A methionine on a helix of QuuD, the prophage antitermination protein Q homolog from Escherichia coli, lies where the heavy and light chains of this antibody Fv meet. Aromatic binder residues surround it, while the loops on either side reach more polar parts of the target.

Target sequence: MRDIQMVLERWGAWAANNHEDVTWSSIAAGFKGLITSKVKSRPQCCDDDAMIICGCMARLKKNNSDLHDLLVDYYVVGMTFMSLAGKHCCSDGYIGKRLQKAEGIIEGMLMALDIRLEMDIVVNNSN

Starting design: VH: QITLKESGPTLVKPTQTLTLTCTFSGFDLDSPHMDVSWIRQPPGKALEWLASIDQNDYKYYNPSLKSRLTVTKDTSKNQVVLTMTNMDPVDTATYYCARAHRRLLDYWGQGTLVTVSS VL: DIQMTQSPSSLSTSVGDRVTITCRASQDIDDNLAWYQQKPGKAPKLLIYDADTLQSGVASRFSGSGSGTDFTFTISSLQPEDVATYFCQQYSYSPYTFGQGTKLEIK

A model of the two together, with the target as the first chain:
């Protein structure tokens, strides 16, 4: 079983550090202006994995922009549950459930396409 | 390895201000979704969340105690500081700092007992 | 604030027995509930989150169930090292609040 939370953490770190790089596609550029400079020390995924995840994110945005935005706010911007609950005027528990749903959709996309990531090896060894 | 340790006075007189320092290692408070929380436990009573501070320097306080609490951080020293004003004997408790991730307190300090007494 | 009420407040039982502790929330918290173990003189340790999910590295004799307002923590076969106080905590609504604890002893 893939650790989708770890995958998205590493992708989020990549996205946070690569938002100014024009060569990484319009998907990564879409995060421009959301990111603080404080996120540079986080472990990142490789560029190939990041492009795969960015593709999944683009599909999610097309089909459910609210869940896409939630993943960006959480994994790329680094907002806490308390901040997200305040932004959306809801409970921290509701944010948690919506986040789990969004994570499951991305994991389902990866499973349906039989995608293997370089970071899957790192996750398995960490366990 | 992730560790946290509380330090500060163990005896405080009523009306004085308590200052406690949490020194941590093994993680960086600049990491997203991580916050450091202060929790206390009066003898024989339930744990009570006091305050949290996140990577963006946003501060969260228990509303019942908000007027008495201040939390700050110094990321260069890996420290979080809690200040609690106007201490009273009912504030006698073991004070913990802990790391929170996804709302879960996954690593705790050993705690420090603070006694408020004349 | 959401009040968390545990029952019983203390429990004395024998090694190998099944232990059951309950926790009731004053409002619906869905499954946003954790169980902690606190041994004497030590900090709490997270055992279970999301009501029924075992934390990594925690023994399989520990389990949890419930949703909404009524939750149950179970030790399937009590071991000597399980002597501790057990707390529930809700994290659906800030401020996150804790149960008063259940002190578990071996008879």
């Amino acid at each position: 079983m893939r650790d989708i939370q770890m995958v998205l953490e590493r992708w989020g770190a990549w996205a946070a550090n690569n938002h100014e790089d024009v060569t990484w596609s319009s998907i990564a550029a879409g995060f421009k202006g959301l990111i603080t400079s404080k996120v540079k020390s986080r472990p990142q995924c490789c560029d190939d994995d990041a492009m795969i995840i960015c593709g999944c994110m683009a599909r999610l945005k097309k089909n459910n922009s609210d869940l896409h935005d939630l993943l960006v706010d959480y994994y790329v911007v680094g907002m806490t549950f308390m901040s997200l609950a305040g932004k959306h005027c809801c409970s921290d528990g509701y944010i948690g459930k919506r986040l789990q749903k969004a994570e499951g959709i991305i994991e389902g996309m990866l499973m349906a396409l039989d995608i293997r990531l370089e970071m899957d090896i790192v996750v398995n060894n960490s366990n | 390895q992730i560790t946290l340790k509380e330090s500060g006075p163990t005896l405080v007189k009523p009306t004085q201000t308590l200052t406690l320092t949490c020194t941590f290692s093994g993680f960086d408070l600049d990491s997203p979704h991580m916050d450091v929380s202060w929790i206390r436990q009066p003898p024989g009573k339930a744990l009570e969340w006091l305050a949290s501070i996140d990577q963006n320097d946003y501060k969260y306080y228990n509303p019942s105690l908000k007027s008495r609490l201040t939390v700050t951080k110094d990321t260069s020293k890996n420290q979080v500081v809690l200040t609690m004003t106007n201490m009273d004997p009912v504030d006698t408790a073991t004070y913990y700092c802990a790391r929170a991730h996804r709302r879960l307190l996954d690593y705790w300090g050993q705690g420090t007992l603070v006694t408020v007494s004349s | 604030d959401i009040q968390m009420t545990q029952s019983p407040s203390s429990l004395s039982t024998s090694v190998g027995d099944r232990v059951t502790i309950t926790c009731r929330a004053s409002q619906d918290i869905d499954d946003n509930l954790a169980w902690y173990q606190q041994k004497p003189g030590k900090a709490p340790k997270l055992l279970i989150y999301d009501a029924d999910t075992l934390q990594s590295g925690v023994a399989s004799r520990f389990s949890g169930s419930g949703s909404g307002t009524d939750f149950t923590f179970t030790i399937s076969s009590l071991q000597p090292e399980d002597v501790a106080t057990y707390f529930c905590q809700q994290y659906s609504y800030s401020p996150y609040t804790f149960g008063q604890g259940t002190k578990l002893e071996i008879k």

Every structure and binding outcome here is predicted, and none is measured. Numbering runs sequentially along each chain and follows no antibody scheme. Each trial modifies the parent sequence, meaning the best design so far.

Trial 1 puts leucine in place of light Ser94, a CDR-L3 residue that grazes target Met82 and Asp92. Per the model, binding relative to the parent sequence moves sharply downward. No reliable pose emerges, so contacts cannot explain the loss, though a branched side chain may suit this loop poorly. Serine stays.

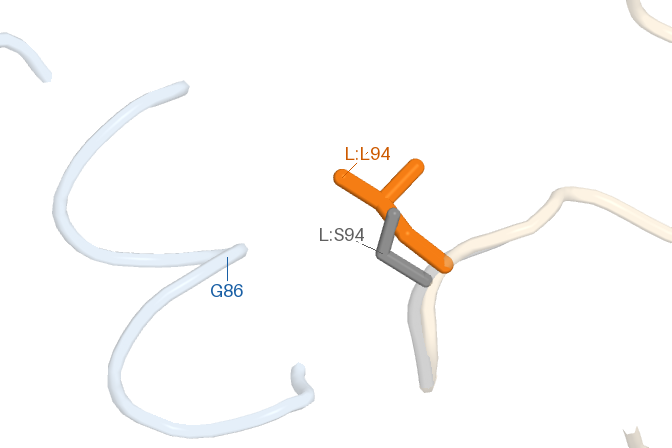
Leucine in place of light Ser94 near target Gly86, with the old binder laid onto the new pose, the old side chain gray, the new one orange and the target blue. Throughout, dashed lines are the polar contacts of just the one model drawn; the discussion ignores those that don't recur across predictions.

Trial 2 combines glutamine in place of heavy Pro32, glutamate in place of light Asp31 and tyrosine in place of light Ser94. The proline rests on target Arg42, the aspartate pairs with target Lys97, and the serine grazes the site. With these changes, binding is likely to be comparable, and none is kept. The glutamine hydrogen-bonds to target Arg42 and the backbone of Tyr74 and Tyr75, and the tyrosine meets target Met82, but the glutamate loses the salt bridge. Gains and losses may cancel, and size alone seems not to explain leucine's result at light 94.

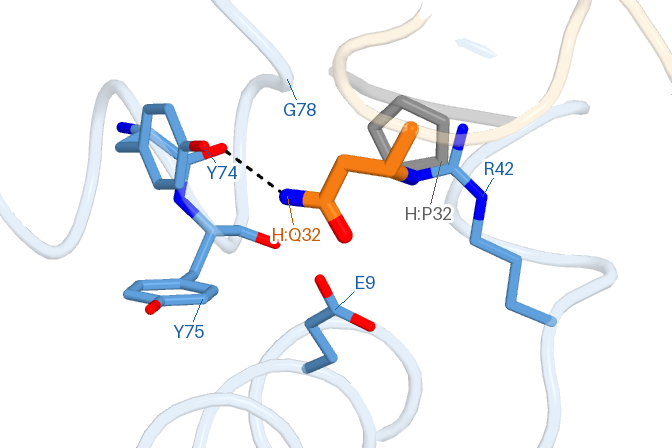
Glutamine in place of heavy Pro32, with target Glu9, Arg42, Tyr74, Tyr75 and Gly78.

Trial 3 introduces phenylalanine in place of heavy Arg102, glutamine in place of light Asp30 and histidine in place of light Ser92. The CDR-H3 arginine hydrogen-bonds to target Gln5 and Tyr75, lies against Phe81 and pairs with Glu103. The aspartate skims target Lys97, and the serine's backbone bonds to that of target Asp92 and Gly93. The predicted effect on binding is a severe impairment, and the set is dropped. The complex cannot be placed with confidence. Losing the arginine's polar network is a plausible cause, but the trial does not isolate it.

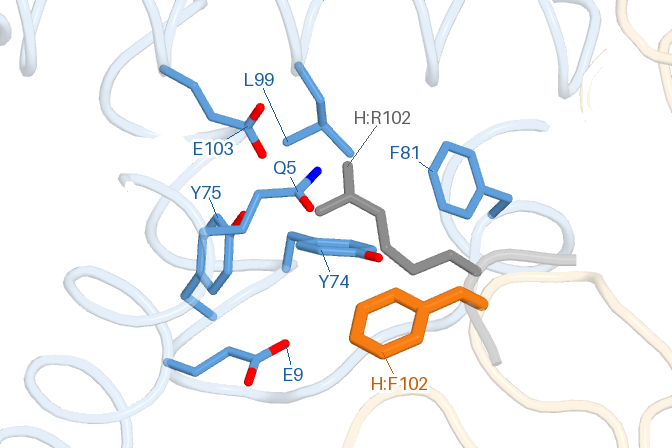
Phenylalanine in place of heavy Arg102, with target Gln5, Tyr75, Phe81 and Glu103 among its neighbours.

Trial 4 makes a single change, tryptophan in place of heavy Arg102, the residue spanning target Gln5, Tyr75, Phe81 and Glu103. In the prediction, the tryptophan form probably performs worse than the parent sequence, so arginine remains. The ring lies against target Phe81, Gly96, Leu99, Gln100 and Glu103, but the pose shifts and heavy-chain contacts with target Arg42, Thr80 and Met82 are lost. Aromatic packing appears to be a poor substitute for a flexible, charged hydrogen-bond donor.

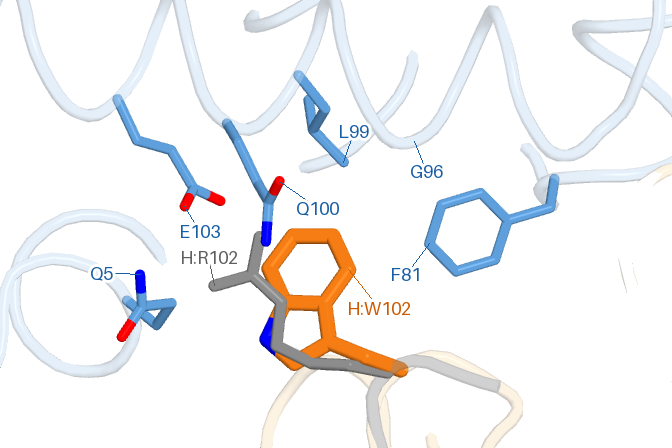
Tryptophan in place of heavy Arg102 beside target Phe81, Leu99, Gln100 and Glu103, with the old binder laid onto the new pose.

Trial 5 puts glutamine in place of heavy Asp35, a CDR-H1 residue with no lasting target contact. Predicted binding after this change is slightly stronger, and heavy Gln35 joins the parent sequence. It just reaches target Thr80, so the extra length may help, although so faint a contact explains little.

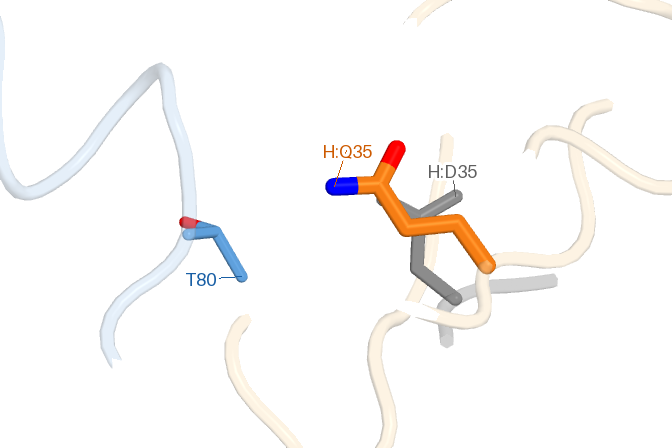
Glutamine in place of heavy Asp35, with target Thr80.

Trial 6 tries glutamate in place of heavy Gln35, at the edge of target Thr80. Modelled binding is tentatively unchanged, and glutamine stays. The glutamate hydrogen-bonds to target Thr80 and touches Met82, while heavy Tyr60 and Arg102 lose hydrogen bonds. Since the acid and amide fare alike, reach seems to matter more here than charge.

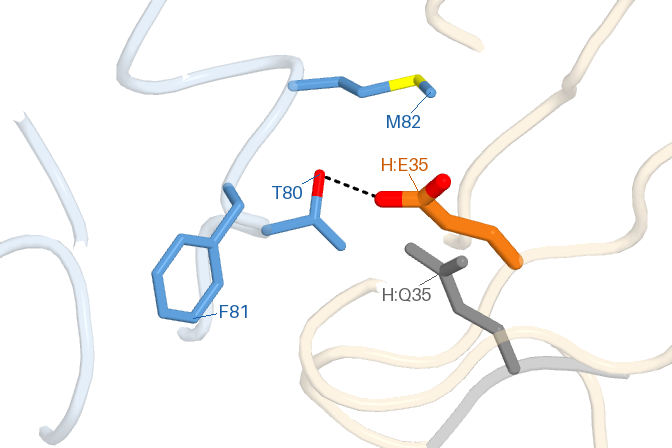
Glutamate in place of heavy Gln35, with target Thr80, Phe81 and Met82.

Trial 7 puts phenylalanine in place of heavy Tyr60, a CDR-H2 residue that hydrogen-bonds to target Thr80 and Ser83 and leans on Met82. Per the model, binding moves neither up nor down, and the parent sequence stands. The ring contacts target Met82 and Ser83, while heavy Gln35 picks up a bond to target Thr80. The hydroxyl therefore looks dispensable.

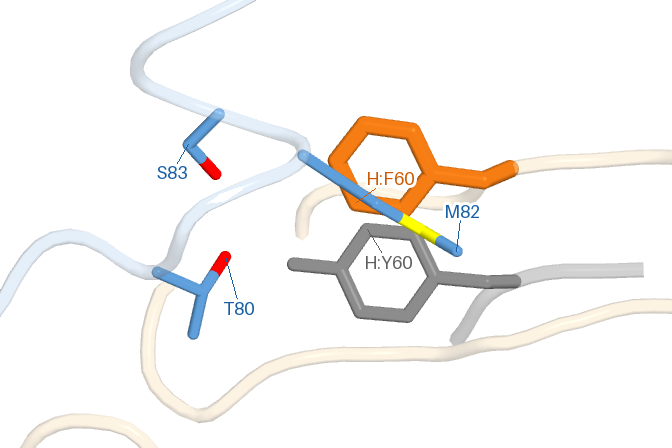
Phenylalanine in place of heavy Tyr60, with target Thr80, Met82 and Ser83.

Trial 8 sets threonine in place of light Ser92, whose backbone in CDR-L3 bonds to target Asp92 and Gly93. If this change is made, binding is expected to be comparable, so it is not adopted. Both backbone bonds persist, as might be expected of contacts that use no side-chain atoms.

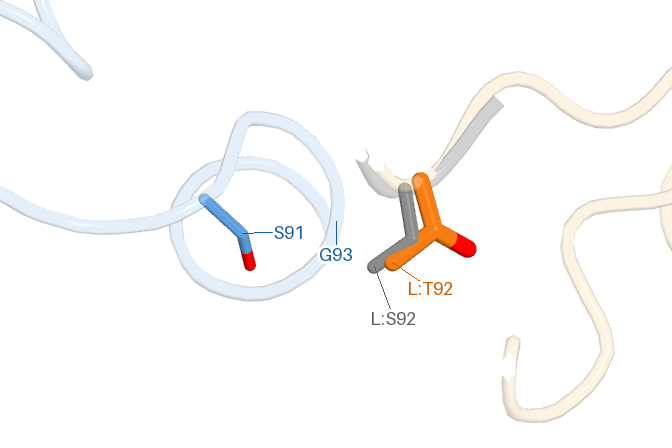
Threonine in place of light Ser92, with target Ser91 and Gly93.

Trial 9 combines arginine in place of heavy His33, asparagine in place of heavy Asp106 and aspartate in place of light Ser92. The CDR-H1 histidine bonds to target Glu9 and the Tyr74 backbone and lies against Tyr74 and Tyr75. Heavy Asp106 has no steady contact, and the serine makes its backbone bonds. The computed result is a probable wash, and nothing carries forward. The arginine forms a salt bridge with target Glu9, the new aspartate adds a bond to target Ser91, and the asparagine stays unengaged. Losses elsewhere, including light Tyr96 against target Met82, may offset the gains.

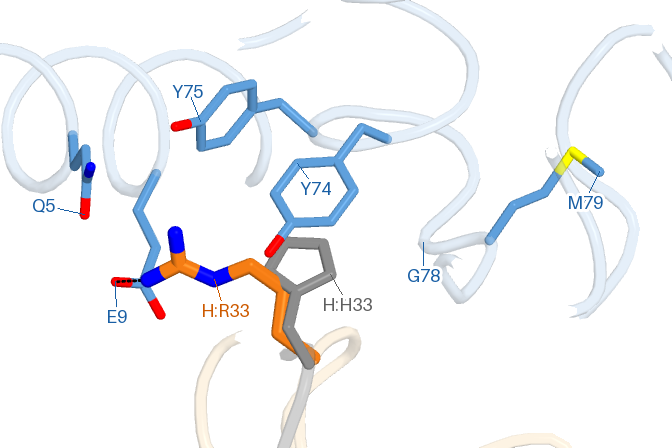
Arginine in place of heavy His33, with target Glu9, Tyr74, Tyr75 and Gly78.

Trial 10 puts serine in place of heavy Arg103, which lies along target Phe81 and Asp92 and bonds to the latter's backbone. The serine form is predicted to perform on a par with the parent sequence, which keeps its arginine. Serine still touches and hydrogen-bonds to target Asp92, suggesting that this CDR-H3 position needs neither length nor positive charge.

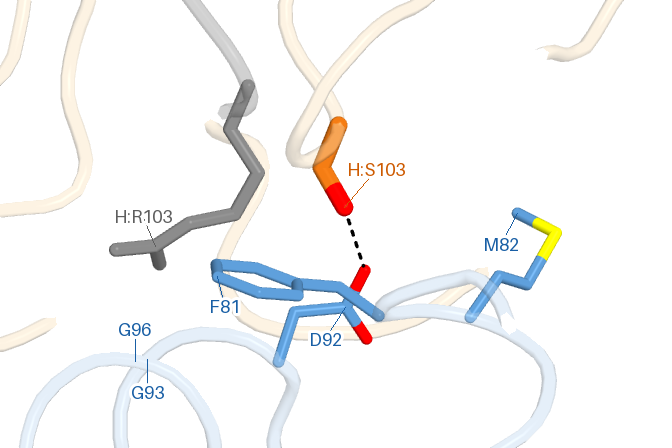
Serine in place of heavy Arg103, with target Phe81, Met82, Asp92 and Gly93.

Trial 11 alters the heavy chain with arginine in place of His33, glutamate in place of Met34 and leucine in place of Asn56. The histidine engages target Glu9, Tyr74 and Tyr75, the methionine has no stable contact, and the asparagine bonds to the target Gly78 backbone. Computed binding afterward is about the same, and the set is left behind. Arginine pairs with target Glu9, glutamate pairs with target Arg42, and leucine meets target Leu34 and Met79. These gains may only repay the lost CDR-H2 bonds to target Gly78 and Thr80.

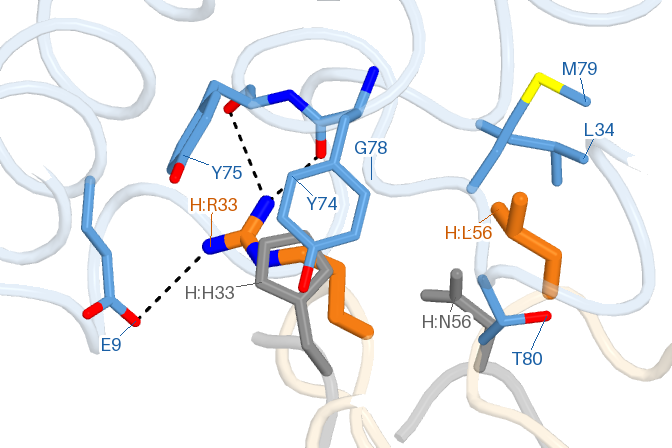
Arginine in place of heavy His33 and leucine in place of heavy Asn56, with target Glu9, Leu34, Tyr74, Gly78 and Met79.

Trial 12 tries tyrosine in place of light Ser92, the backbone partner of target Asp92 and Gly93. Binding is provisionally unchanged in the model, and serine is retained. Tyrosine preserves those bonds, rests on target Ser91 and Gly93, and hydrogen-bonds to Ser91. There seems to be room for a ring but little reward for one.

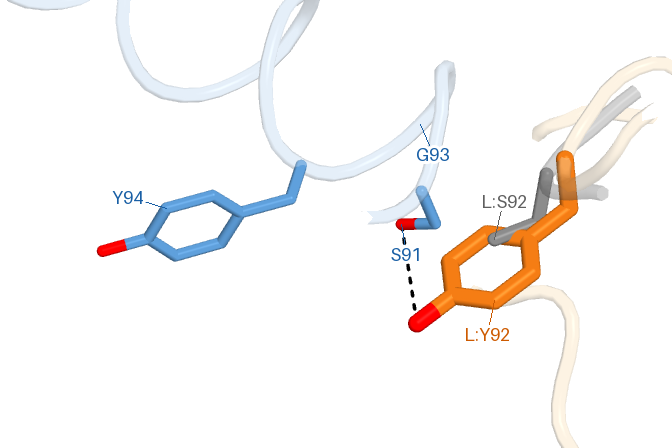
Tyrosine in place of light Ser92, with target Ser91, Gly93 and Tyr94.

Trial 13 brings tryptophan in place of heavy Tyr58, phenylalanine in place of heavy Arg103 and glutamate in place of light Asp31. The tyrosine has no persistent contact, the arginine lies on target Phe81 and Asp92, and the aspartate pairs with target Lys97. Per the model, binding moves steeply downward, and all three changes are discarded. Without a dependable pose, the cause remains open. The same glutamate is tolerated in trial 2, which casts some suspicion on the new aromatic residues or on the combination.

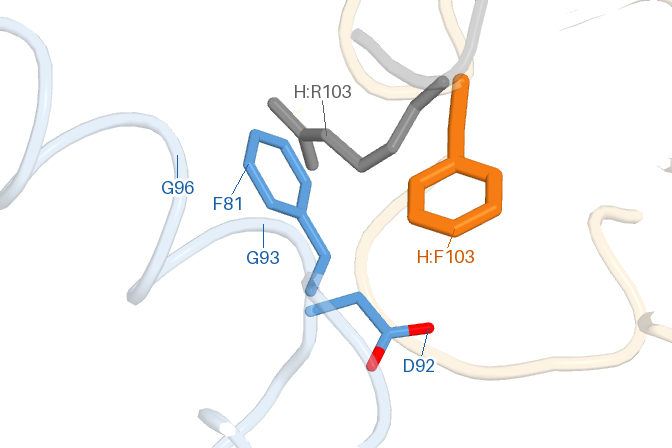
Phenylalanine in place of heavy Arg103, with target Phe81, Asp92, Gly93 and Gly96.

Trial 14 gives the heavy chain serine in place of Asp30, lysine in place of His33 and asparagine in place of Gln55. The aspartate pairs with target Lys38, the histidine engages target Glu9, Tyr74 and Tyr75, and the glutamine bonds to the target Gly78 backbone. With these changes, predicted binding is comparable, and the parent sequence holds. Lysine pairs with target Glu9 but sits near the like charge of target Arg42. Serine bonds to target Lys38 through backbone, without the salt bridge, and asparagine only brushes the surface. One charge pair is apparently traded for another.

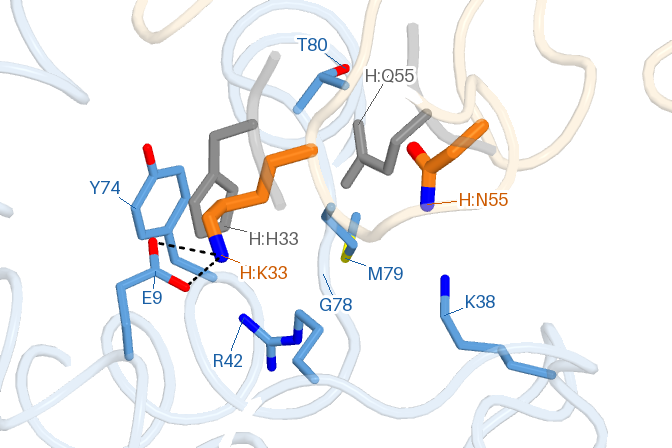
Lysine in place of heavy His33 and asparagine in place of heavy Gln55, with target Glu9, Lys38, Arg42, Tyr74 and Gly78.

Trial 15 combines glutamine in place of heavy Pro32, threonine in place of heavy Asn56 and histidine in place of light Ser92. On the target, the old residues contact Arg42, the Gly78 backbone, and the backbone of Asp92 and Gly93, respectively. The prediction is a probable wash, so none is kept. Glutamine and threonine make only glancing contacts, while histidine retains the backbone bonds and lies against target Ser91. None of the three original side chains appears essential.

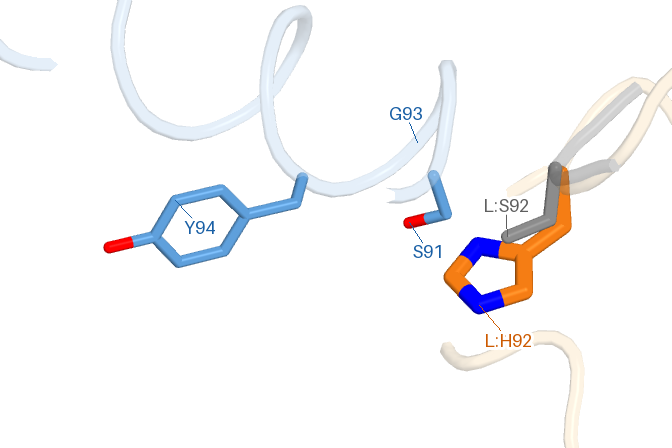
Histidine in place of light Ser92, with target Ser91, Gly93 and Tyr94.

Trial 16 puts leucine in place of heavy Tyr60, which bonds to target Thr80 and Ser83 and leans on Met82. The leucine form is predicted to perform far better than the parent sequence and replaces it. Leucine keeps only the contact with target Met82, but heavy Gln35 now settles against target Thr80 and Met82, and heavy His33 gains a backbone bond to target Gly78. CDR-H3 gives up some contacts, including the salt bridge to target Glu103. Since phenylalanine is neutral here, the likely benefit is a smaller, nonaromatic side chain that lets the heavy chain fit better around the methionine.

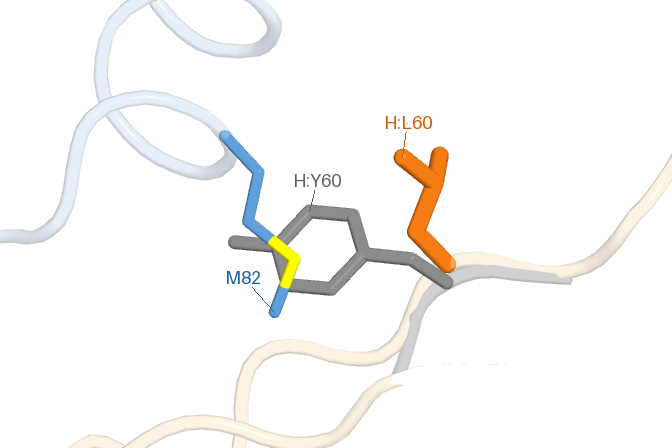
Leucine in place of heavy Tyr60 beside target Met82, with the old binder laid onto the new pose.

Trial 17 sets threonine in place of light Ser94, which now grazes only target Asp92. Modelled binding after this change is weaker, so serine stays. Threonine makes the same faint contact, leaving no clear local explanation, although heavy Arg102 loses its packing against target Tyr74. Branching may disturb the loop, an inference that also fits leucine's poor showing and leaves room for tyrosine's flat ring.

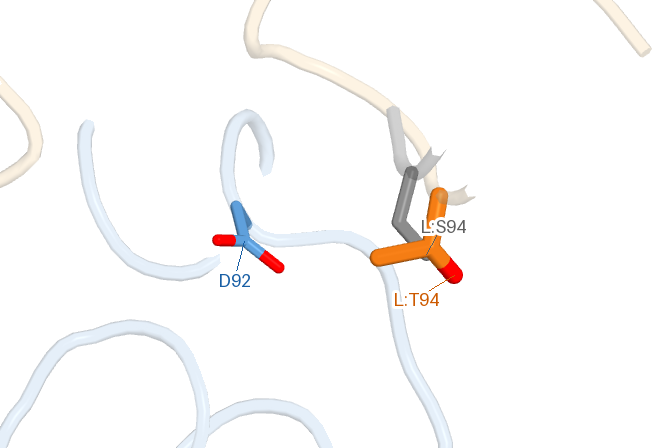
Threonine in place of light Ser94, with target Asp92.

Trial 18 combines arginine in place of heavy His33, asparagine in place of heavy Gln55 and aspartate in place of light Ser92. The histidine lies on target Tyr74 and Gly78 and bonds to their backbones, the glutamine also bonds to target Gly78, and the serine holds the backbone of target Asp92 and Gly93. Predicted binding is tentatively improved, by a slight margin, and all three enter the parent sequence. Each new residue repeats its predecessor's contacts, so these do not explain the gain, and no single change can take the credit.

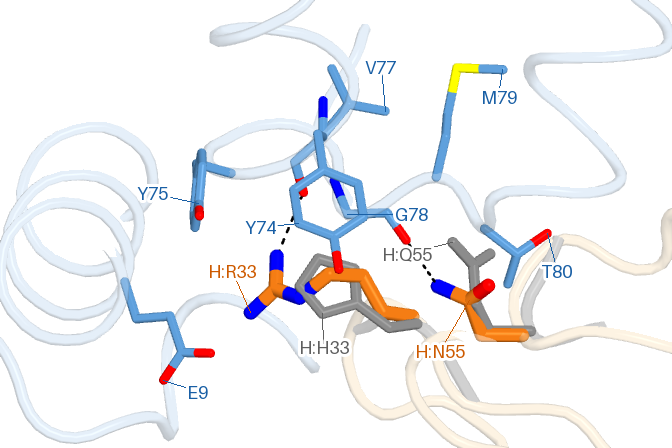
Arginine in place of heavy His33 and asparagine in place of heavy Gln55, with target Glu9, Tyr74, Gly78 and Thr80.

Trial 19 puts asparagine in place of light Tyr91, a CDR-L3 residue that skims target Asp92 and Gly93. Per the model, binding moves neither up nor down, and tyrosine is retained. Asparagine touches the same residues just as lightly, suggesting that the ring contributes little to the interface.

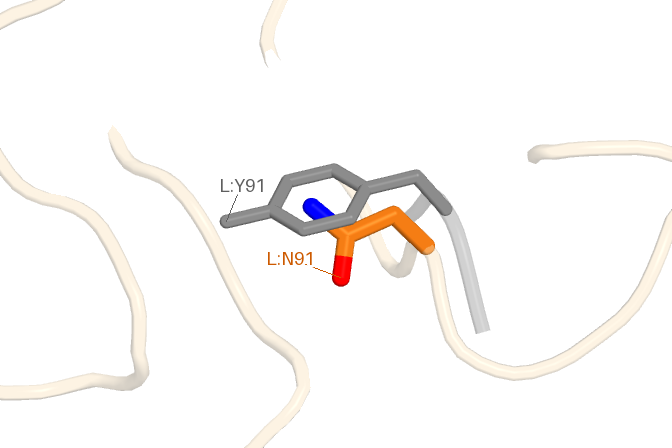
Asparagine in place of light Tyr91, with no target residue near enough to be drawn.

The best design overall carries heavy Arg33, Gln35, Asn55 and Leu60 together with light Asp92. It is predicted to bind far better than the starting design, and its interface is modelled with confidence.

Final design: VH: QITLKESGPTLVKPTQTLTLTCTFSGFDLDSPRMQVSWIRQPPGKALEWLASIDNNDYKLYNPSLKSRLTVTKDTSKNQVVLTMTNMDPVDTATYYCARAHRRLLDYWGQGTLVTVSS VL: DIQMTQSPSSLSTSVGDRVTITCRASQDIDDNLAWYQQKPGKAPKLLIYDADTLQSGVASRFSGSGSGTDFTFTISSLQPEDVATYFCQQYDYSPYTFGQGTKLEIK

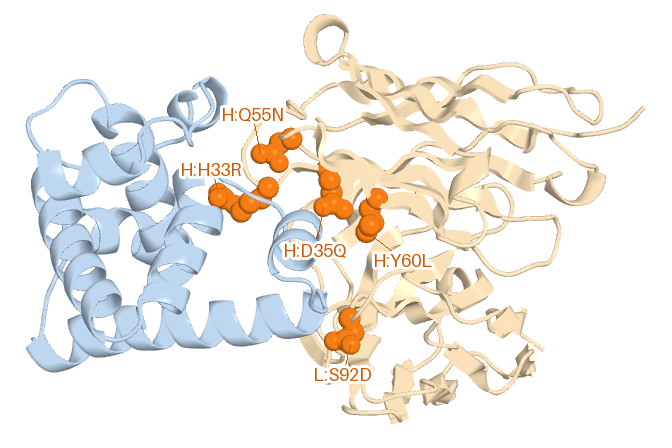
The whole final complex, with the target pale blue, the binder pale orange and the side chains that differ from the start as orange spheres.

The predictions favor, above all, a close fit around target Met82. Heavy 60 does best with leucine, ahead of either aromatic residue tried, and heavy 35 benefits slightly from the reach of glutamine or glutamate. Heavy Ser52, Asp54 and Tyr58 complete that surface, with the aspartate also bonding to target Thr80.

On either side, the modelled interface uses the target's backbone. Heavy Arg33 holds target Tyr74 and Gly78, heavy Asn55 also bonds to that glycine, and light 92 holds target Asp92 and Gly93 with small, acidic or aromatic side chains alike. Light Tyr93 and Tyr96 meet target Ser91 and Asp92. At the rim, the acids heavy Asp28 and light Asp30 pair with target Lys38 and Lys97, though adding salt bridges brings no dependable gain.

The predictions also favor keeping arginine at heavy 102, where it ends up engaging target Gln5, Glu9 and Tyr74, along with a polar residue at heavy 103 and serine at light 94. They argue against leucine or threonine at light 94 and, less firmly, against an aromatic residue at heavy 102 or the pairing of tryptophan at heavy 58 with phenylalanine at heavy 103.